Scientist: The target is a pyridoxamine 5'-phosphate oxidase N-terminal domain-containing protein from Lactobacillaceae.

Target sequence: MTLFEEFIQAARGLVFVATAKDNQPSLRIMGFAADPAKPNVWYLVSQPDAAKLVDLAANDQVAVMTPLNENGARIESNQATMARSNKKWADVQEYFTNPVFAKNHPHADQEVLLELTIHSARLSAYAGDETVTFD

Starting minibinder: GRRSRDVERIEAFLKRILKAIRNGDFFSDDDEIEILKLDARSFREAVRFVQSQEDMTAAEKRNLVALIQLLASLANNNAFGDAFDH

Modelled complex:
């Protein structure tokens, strides 16, 4: 298990996602699951009429930050994009193992499936920070 | 500027975010979370508010301060590079 994958587990399926349009930032917390074969690709869902989808249509660049855990572990990225996924919910639903996600998204198959691609991230911890880059 | 309205909105937003983190719950979409439209002065006031809270752990304070800094960086439209290169 890579260091990046350890930090993903420490995030416990939660991520702050910042979007922007016309120099107006918007921020929310979202549930996510990482692709086990490509851990820098995270899946999320959104209601079809959510304001963030308007932002993302205009500007697919996002900033993301996971919540700090008791060990100080955090993933941050300002080199990431978020867009509608070409996958179907059925293709990714098995990655969403946190029961809190199911509680908050009982009809996830009717939501818009989003794909976050992290191109570079900072892993912050008490031992120091590291940068990871993905192709 | 008129700090009381903007500061109250930031405080309410931060309290809702803290509750979501503590419970492992979050809203089903971002329309249930207040979107902040604030200037740099208001973000400094939000940091002071978080630091003054006696009912937050140090880890919770760091988490919310980092969130405020991220949003402040995005408001400046140069945030993605600058926010993470400090």
């Amino acid at each position: 298990m890579t260091l990046f994958e350890e930090f993903i587990q420490a995030a416990r399926g939660l991520v702050f996602v910042a979007t922007a349009k016309d120099n107006q930032p918007s921020l929310r917390i979202m549930g996510f699951a990482a692709d086990p074969a490509k851990p820098n690709v995270w899946y999320l869902v959104s209601q079809p009429d959510a304001a963030k989808l308007v932002d993302l249509a205009a500007n697919d660049q996002v900033a993301v930050m996971t919540p700090l855990n008791e060990n100080g572990a955090r993933i941050e990225s300002n080199q990431a994009t978020m867009a509608r996924s070409n996958k179907k919910w059925a293709d990714v639903q098995e990655y969403f193992t946190n029961p809190v996600f199911a509680k908050n998204h009982p009809h996830a198959d009717q939501e818009v499936l989003l794909e976050l691609t992290i191109h570079s991230a900072r892993l912050s911890a008490y031992a120091g920070d590291e940068t990871v880059t993905f192709d | 500027g008129r700090r009381s309205r903007d500061v109250e909105r930031i405080e309410a937003f931060l309290k809702r975010i803290l509750k979501a983190i503590r419970n492992g719950d979050f809203f089903s979409d971002d329309d249930e979370i207040e979107i902040l439209k604030l200037d740099a002065r208001s973000f400094r006031e939000a940091v002071r508010f978080v630091q003054s809270q006696e009912d937050m752990t140090a880890a919770e304070k760091r988490n919310l301060v980092a969130l405020i800094q991220l949003l402040a960086s995005l408001a400046n439209n140069n945030a993605f590079g600058d926010a993470f290169d400090h």

Colleague: All structures here are modelled, so every effect on binding is a prediction rather than a measurement.

Scientist: If L36I, L67E and L70F were the only differences from the starting binder, our template, would binding remain the same?

Colleague: No, it is predicted to decrease, and the mutant cannot be placed reliably. The template's Leu67, in helix 3, lies against target Phe16, Leu27 and Met65, while its Leu36 and Leu70 only graze the surface. A charge in that greasy patch is a plausible cost.

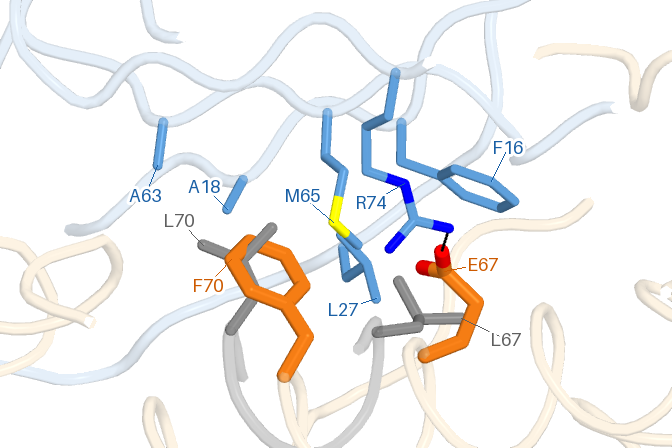
L67E and L70F near target Phe16, Leu27 and Met65, with old side chains gray, new ones orange and target residues blue. In every panel, a dashed line is a polar contact in that particular model; the discussion ignores those that don't recur across predictions.

Scientist: After D30W, K37Y and N63V, does the binder attach better?

Colleague: No, less well in the prediction, with an uncertain position. Of these binder residues, only Asn63 has a firm contact beforehand, against target Pro67 and Leu68. Valine removes its polar amide, but the two new loop aromatics could equally be responsible.

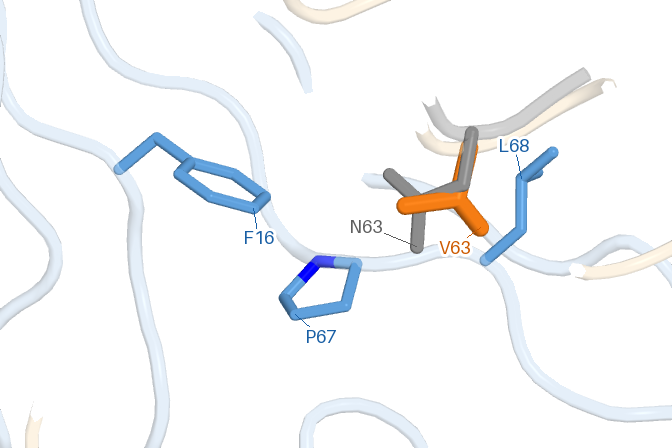
N63V overlaid on the template's pose, near target Pro67 and Leu68.

Scientist: Is the D29A, F84A mutant an improvement?

Colleague: No, it's predicted to be on par. Binder position 29 lets go of target Gln47, and position 84 leaves target Ala63 and the Glu76 to Asn78 stretch. The binder shifts and finds contacts with target Ala18, Asn23 and Lys52, which may compensate.

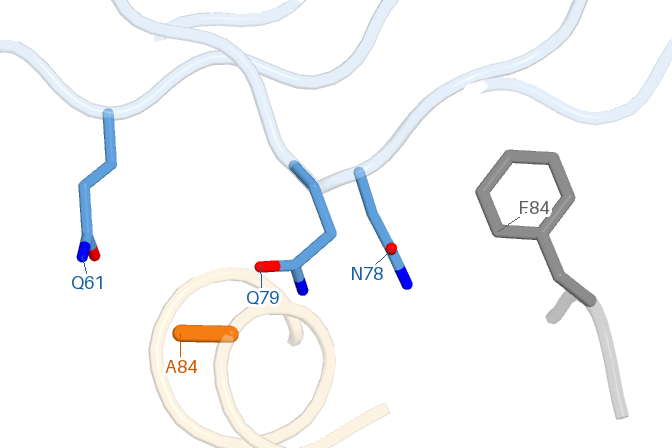
F84A near target Gln61 and Asn78, with the old binder overlaid on the new pose.

Scientist: With L70P, L74F and F80G, would binding stay the same?

Colleague: No, modelled binding drops, and no dependable arrangement emerges. Proline probably disrupts helix 3, phenylalanine adds bulk where binder Leu74 meets target Ala18 and Pro25, and glycine removes a ring lying over target Gln61 to Ala63.

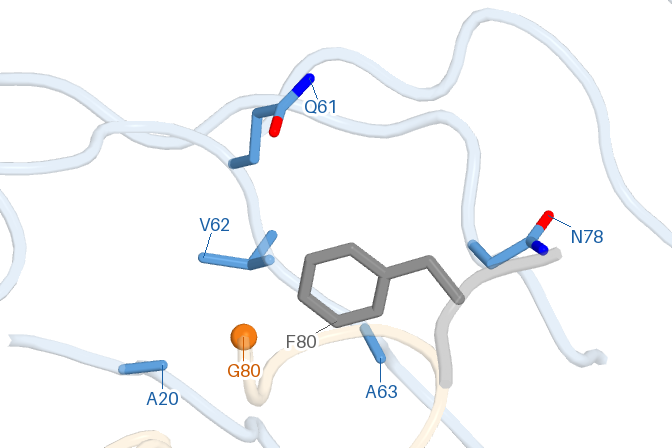
F80G overlaid on the template's pose, near target Gln61, Val62 and Ala63.

Scientist: Do F13K, L70M and L74M make it attach better?

Colleague: No, about as before in the prediction, though the mutant's placement is doubtful. Lysine replaces a helix 1 ring that touches target Leu27, while the methionines keep helix 3 hydrophobic. The contacts cannot explain the tie.

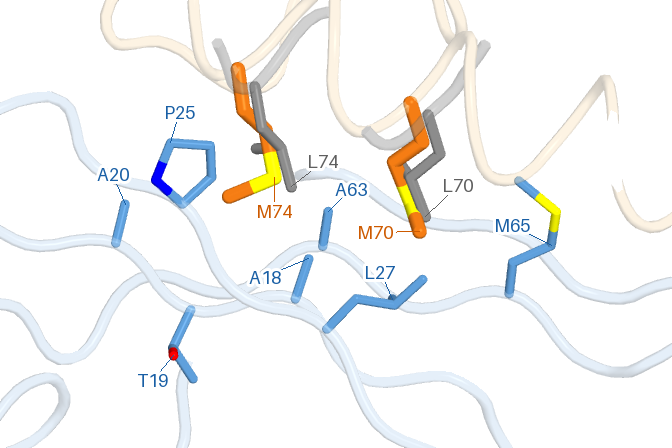
L74M and L70M near target Ala18, Pro25, Leu27 and Met65.

Scientist: Is I17L with A66V an improvement?

Colleague: No, it's a predicted step backward, without a trustworthy pose. In the template, Ile17 meets target Phe16 and Ala66 meets target Met65. Both edits stay nonpolar, so shape may matter, or valine's poorer fit in a helix.

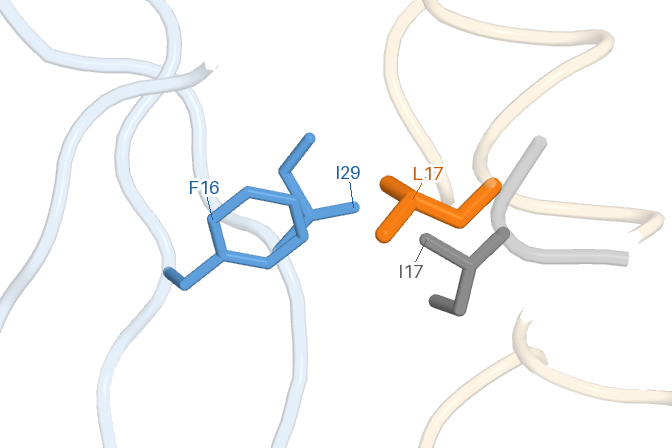
I17L near target Phe16 and Ile29.

Scientist: If only K37R and F80N differed, would binding remain the same?

Colleague: Yes, it is expected to stay about level, although the docking is unreliable. Arginine keeps the charge beside target Gln24, while asparagine gives up the ring against target Gln61 to Ala63. Why that brings no clear penalty is unexplained.

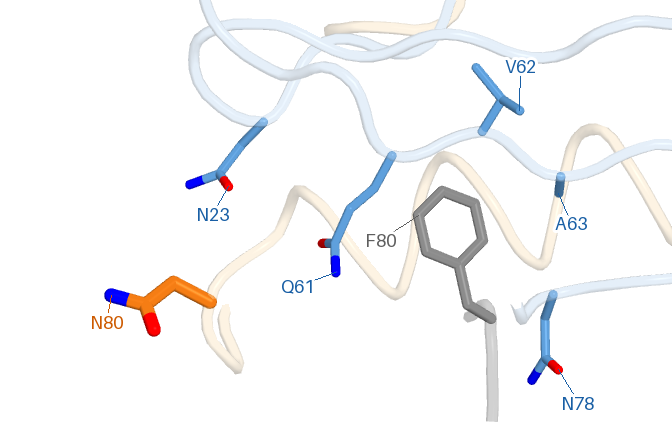
F80N overlaid on the template's pose, near target Gln61, Ala63 and Asn78.

Scientist: After I35T and L74A, does it attach better?

Colleague: No, computed binding is about as before. Binder Thr35 loses isoleucine's contact with target Ser26, and binder Ala74 keeps target Ala18 but no longer reaches Pro25. Binder Leu70 picks up target Val64, perhaps offsetting those losses.

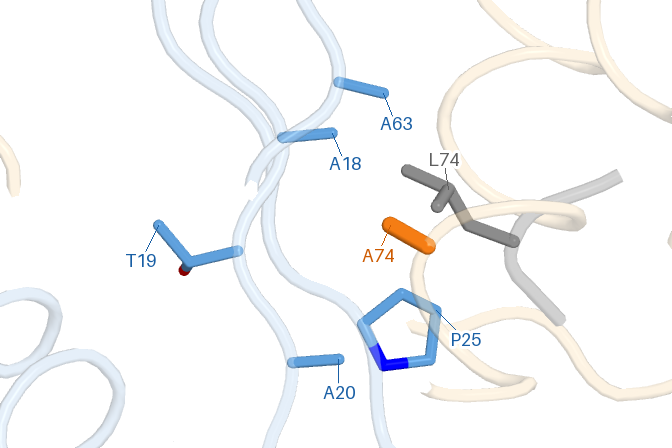
L74A near target Ala18 and Pro25.

Scientist: Is the F26Y, L36A mutant an improvement?

Colleague: Yes, a large predicted improvement, and it becomes the template. In the binder's loop, Tyr26 keeps phenylalanine's contacts with target Leu14, Gly31 and His105. It loses target Ile29, but rests against Val100 and Asn104 and adds a hydrogen bond to His105. Binder Ala36 settles against target Gln24, and binder Asn23 gains a backbone hydrogen bond to target Lys103. Tyrosine's hydroxyl plausibly suits a partly polar pocket, though either edit could contribute.

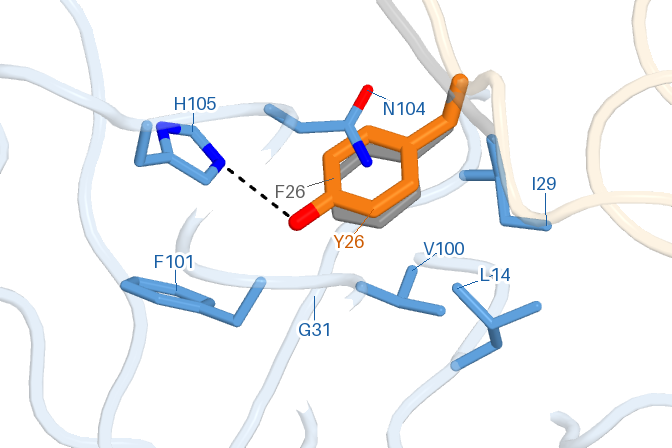
F26Y near target Leu14, Val100, Asn104 and His105.

Scientist: With E32K, L70N and F84E added to this template, would binding stay the same?

Colleague: No, it is predicted to fall sharply, leaving no credible pose. The template's Glu32 forms a salt bridge with target Arg28, which lysine would probably repel. The other edits put polar groups where binder Leu70 and Phe84 both touch target Met65.

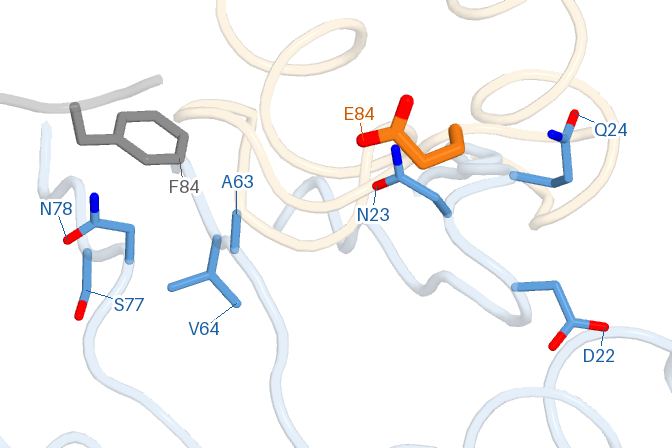
F84E overlaid on the template's pose, near target Ala63, Val64, Ser77 and Asn78.

Scientist: Do Y26V and L67A make it attach better?

Colleague: No, far less well in the model. Binder Val26 touches target Ile29 and Met30, but loses tyrosine's hydrogen bonds to Asn104 and His105, and neighbouring backbone bonds go too. Binder Ala67 still meets target Phe16, so the contacts point mainly toward the loop.

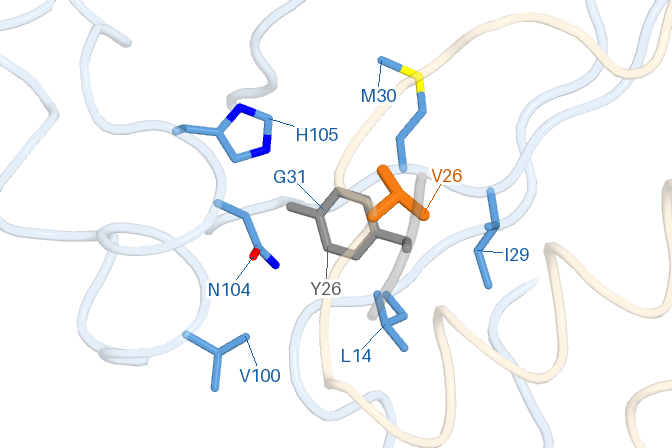
Y26V near target Ile29, Met30, Asn104 and His105.

Scientist: Is D30E with F84D an improvement?

Colleague: No, it's a large predicted step backward. Binder position 30 hardly engages the target either way. Binder Asp84 abandons the strand surface that phenylalanine covers, including target Ala63 to Met65, probably a poor home for a charge. Binder contacts with target Ser26 also fade.

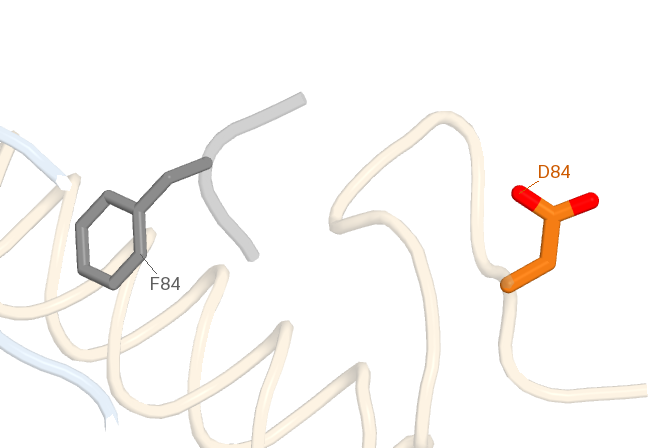
F84D with the old binder overlaid on the new pose, and no target residue near enough to draw.

Scientist: If A59I, A66E and S73Q were the only differences, would binding remain the same?

Colleague: No, it is predicted to increase, making this the new template. All three sit in helix 3. Binder Glu66 forms a salt bridge with target Arg74, which alanine only brushes, and binder Ile59 newly reaches target Glu70. Binder position 73 stays uninvolved. The charge pairing is an appealing explanation, but no mutant isolates it.

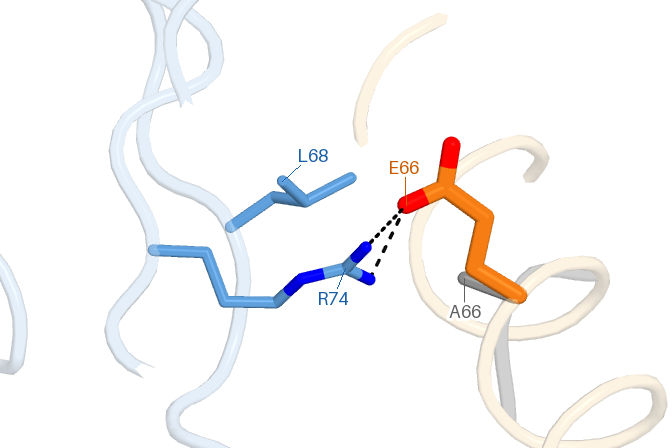
A66E near target Leu68 and Arg74.

Scientist: After L70I and A75S, does that template attach better?

Colleague: No, far less well by prediction. Binder Ile70 keeps target Met65 but loses Leu27, while position 75 makes no lasting contact before or after. The binder's 23 to 25 stretch also loses its bonds to target Lys103 and Asn104, so small helix changes may unsettle the wider fit.

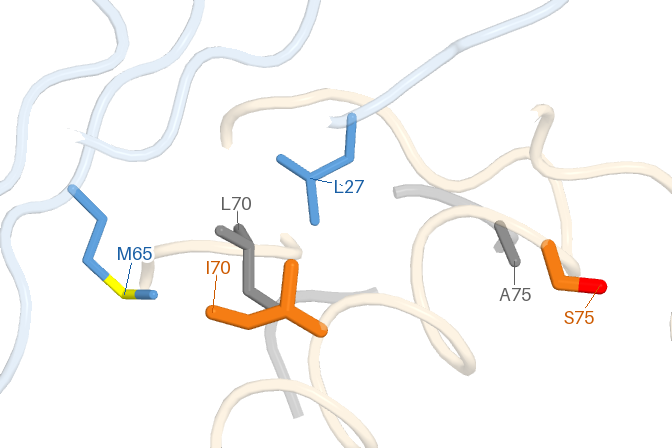
L70I and A75S, with target Leu27 and Met65.

Scientist: Is the D25N, F84M mutant an improvement?

Colleague: No, it's a large step backward in the model. Binder Asn25 trades aspartate's salt bridge with target Lys103 for a hydrogen bond to Asn104, and nearby backbone bonds disappear. Binder Met84 still covers the target's strands, so the lost charge seems the likelier cause.

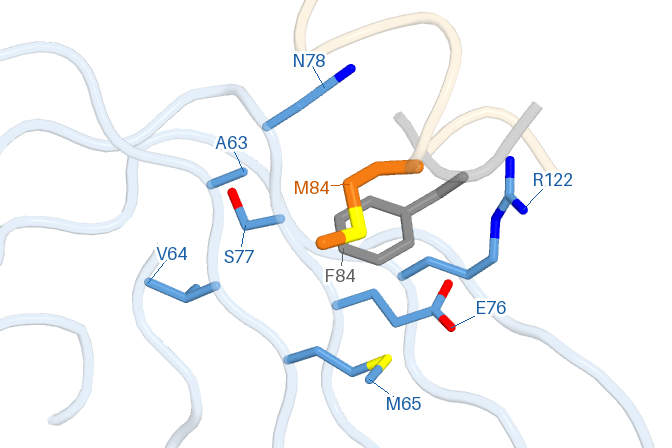
F84M near target Ala63, Val64, Glu76 and Ser77.

Scientist: With E32Y, I33V and R62Q, would binding stay the same?

Colleague: No, computed binding decreases greatly. Binder Tyr32 lies along target Ser26 to Arg28, without glutamate's hydrogen bond or salt bridge. Binder Val33 keeps the backbone pairing with target Leu27, and binder Gln62 still hydrogen-bonds to target Tyr126. That suggests extra surface contact is a poor substitute for the charge at 32.

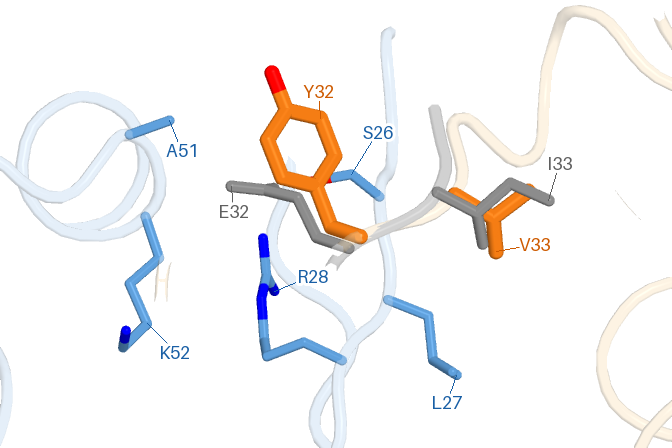
E32Y and I33V near target Ser26, Leu27 and Arg28.

Scientist: Do F13L, E32F and F80L make it attach better?

Colleague: No, far less well in the prediction, and its position is unresolved. The binder again loses its acidic partner for target Arg28. It also loses the rings that meet target Leu27 and the strands around Ala18 and Val62, so the blame cannot be divided.

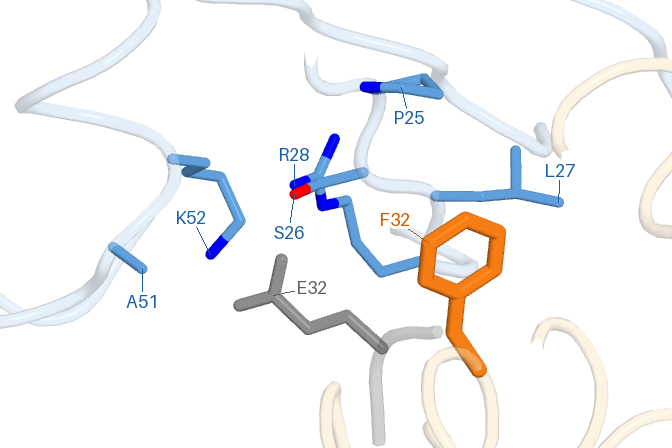
E32F near target Ser26, Arg28 and Lys52.

Scientist: Is the Y26F, F80M, F84L mutant an improvement?

Colleague: No, it's a predicted step backward. Binder Phe26 retains only target Gly31 and His105, without tyrosine's hydrogen bonds, and the loop's links to target Lys103 go. Binder Met80 and Leu84 cover less than the rings they replace. This fits a useful hydroxyl at 26, without proving it.

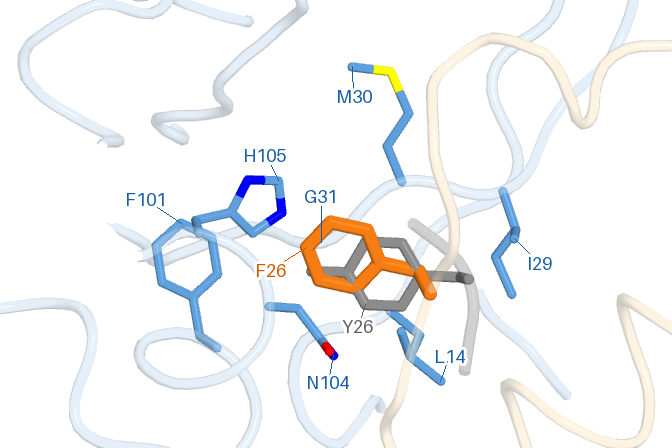
Y26F near target Gly31, Asn104 and His105.

Scientist: Which design comes out best overall?

Colleague: The one carrying F26Y, L36A, A59I, A66E and S73Q. It is predicted to bind far better than the start, with a confidently modelled interface.

Final sequence: GRRSRDVERIEAFLKRILKAIRNGDYFSDDDEIEIAKLDARSFREAVRFVQSQEDMTAIEKRNLVELIQLLAQLANNNAFGDAFDH

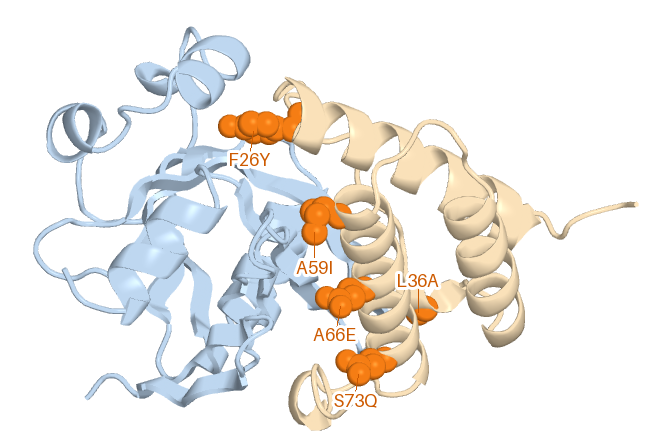
The final complex, with the target pale blue, the binder pale orange and side chains that differ from the start as orange spheres.

Scientist: What does this target want from a binder?

Colleague: The predictions favor a loop with tyrosine at binder position 26, reaching between target Leu14 and His105, and backbone bonds to target Lys103, Asn104, Pro25 and Leu27. They favor acidic side chains at binder positions 25, 32 and 66, facing target Lys103, Arg28 and Arg74.

They also favor a hydrophobic face, with binder Phe13, Ile17, Leu67 and Leu70 covering target Phe16, Leu27 and Met65. Binder Phe80 and Phe84 extend it across the strands, although each is replaced in an early mutant without a clear loss. Small side chains appear acceptable at binder positions 36 and 74.

Since edits always come in groups, the cautions are inferences. The predictions argue against shrinking binder Tyr26, removing the acids at 25 or 32, placing acids at 67 or 84, and putting proline in helix 3.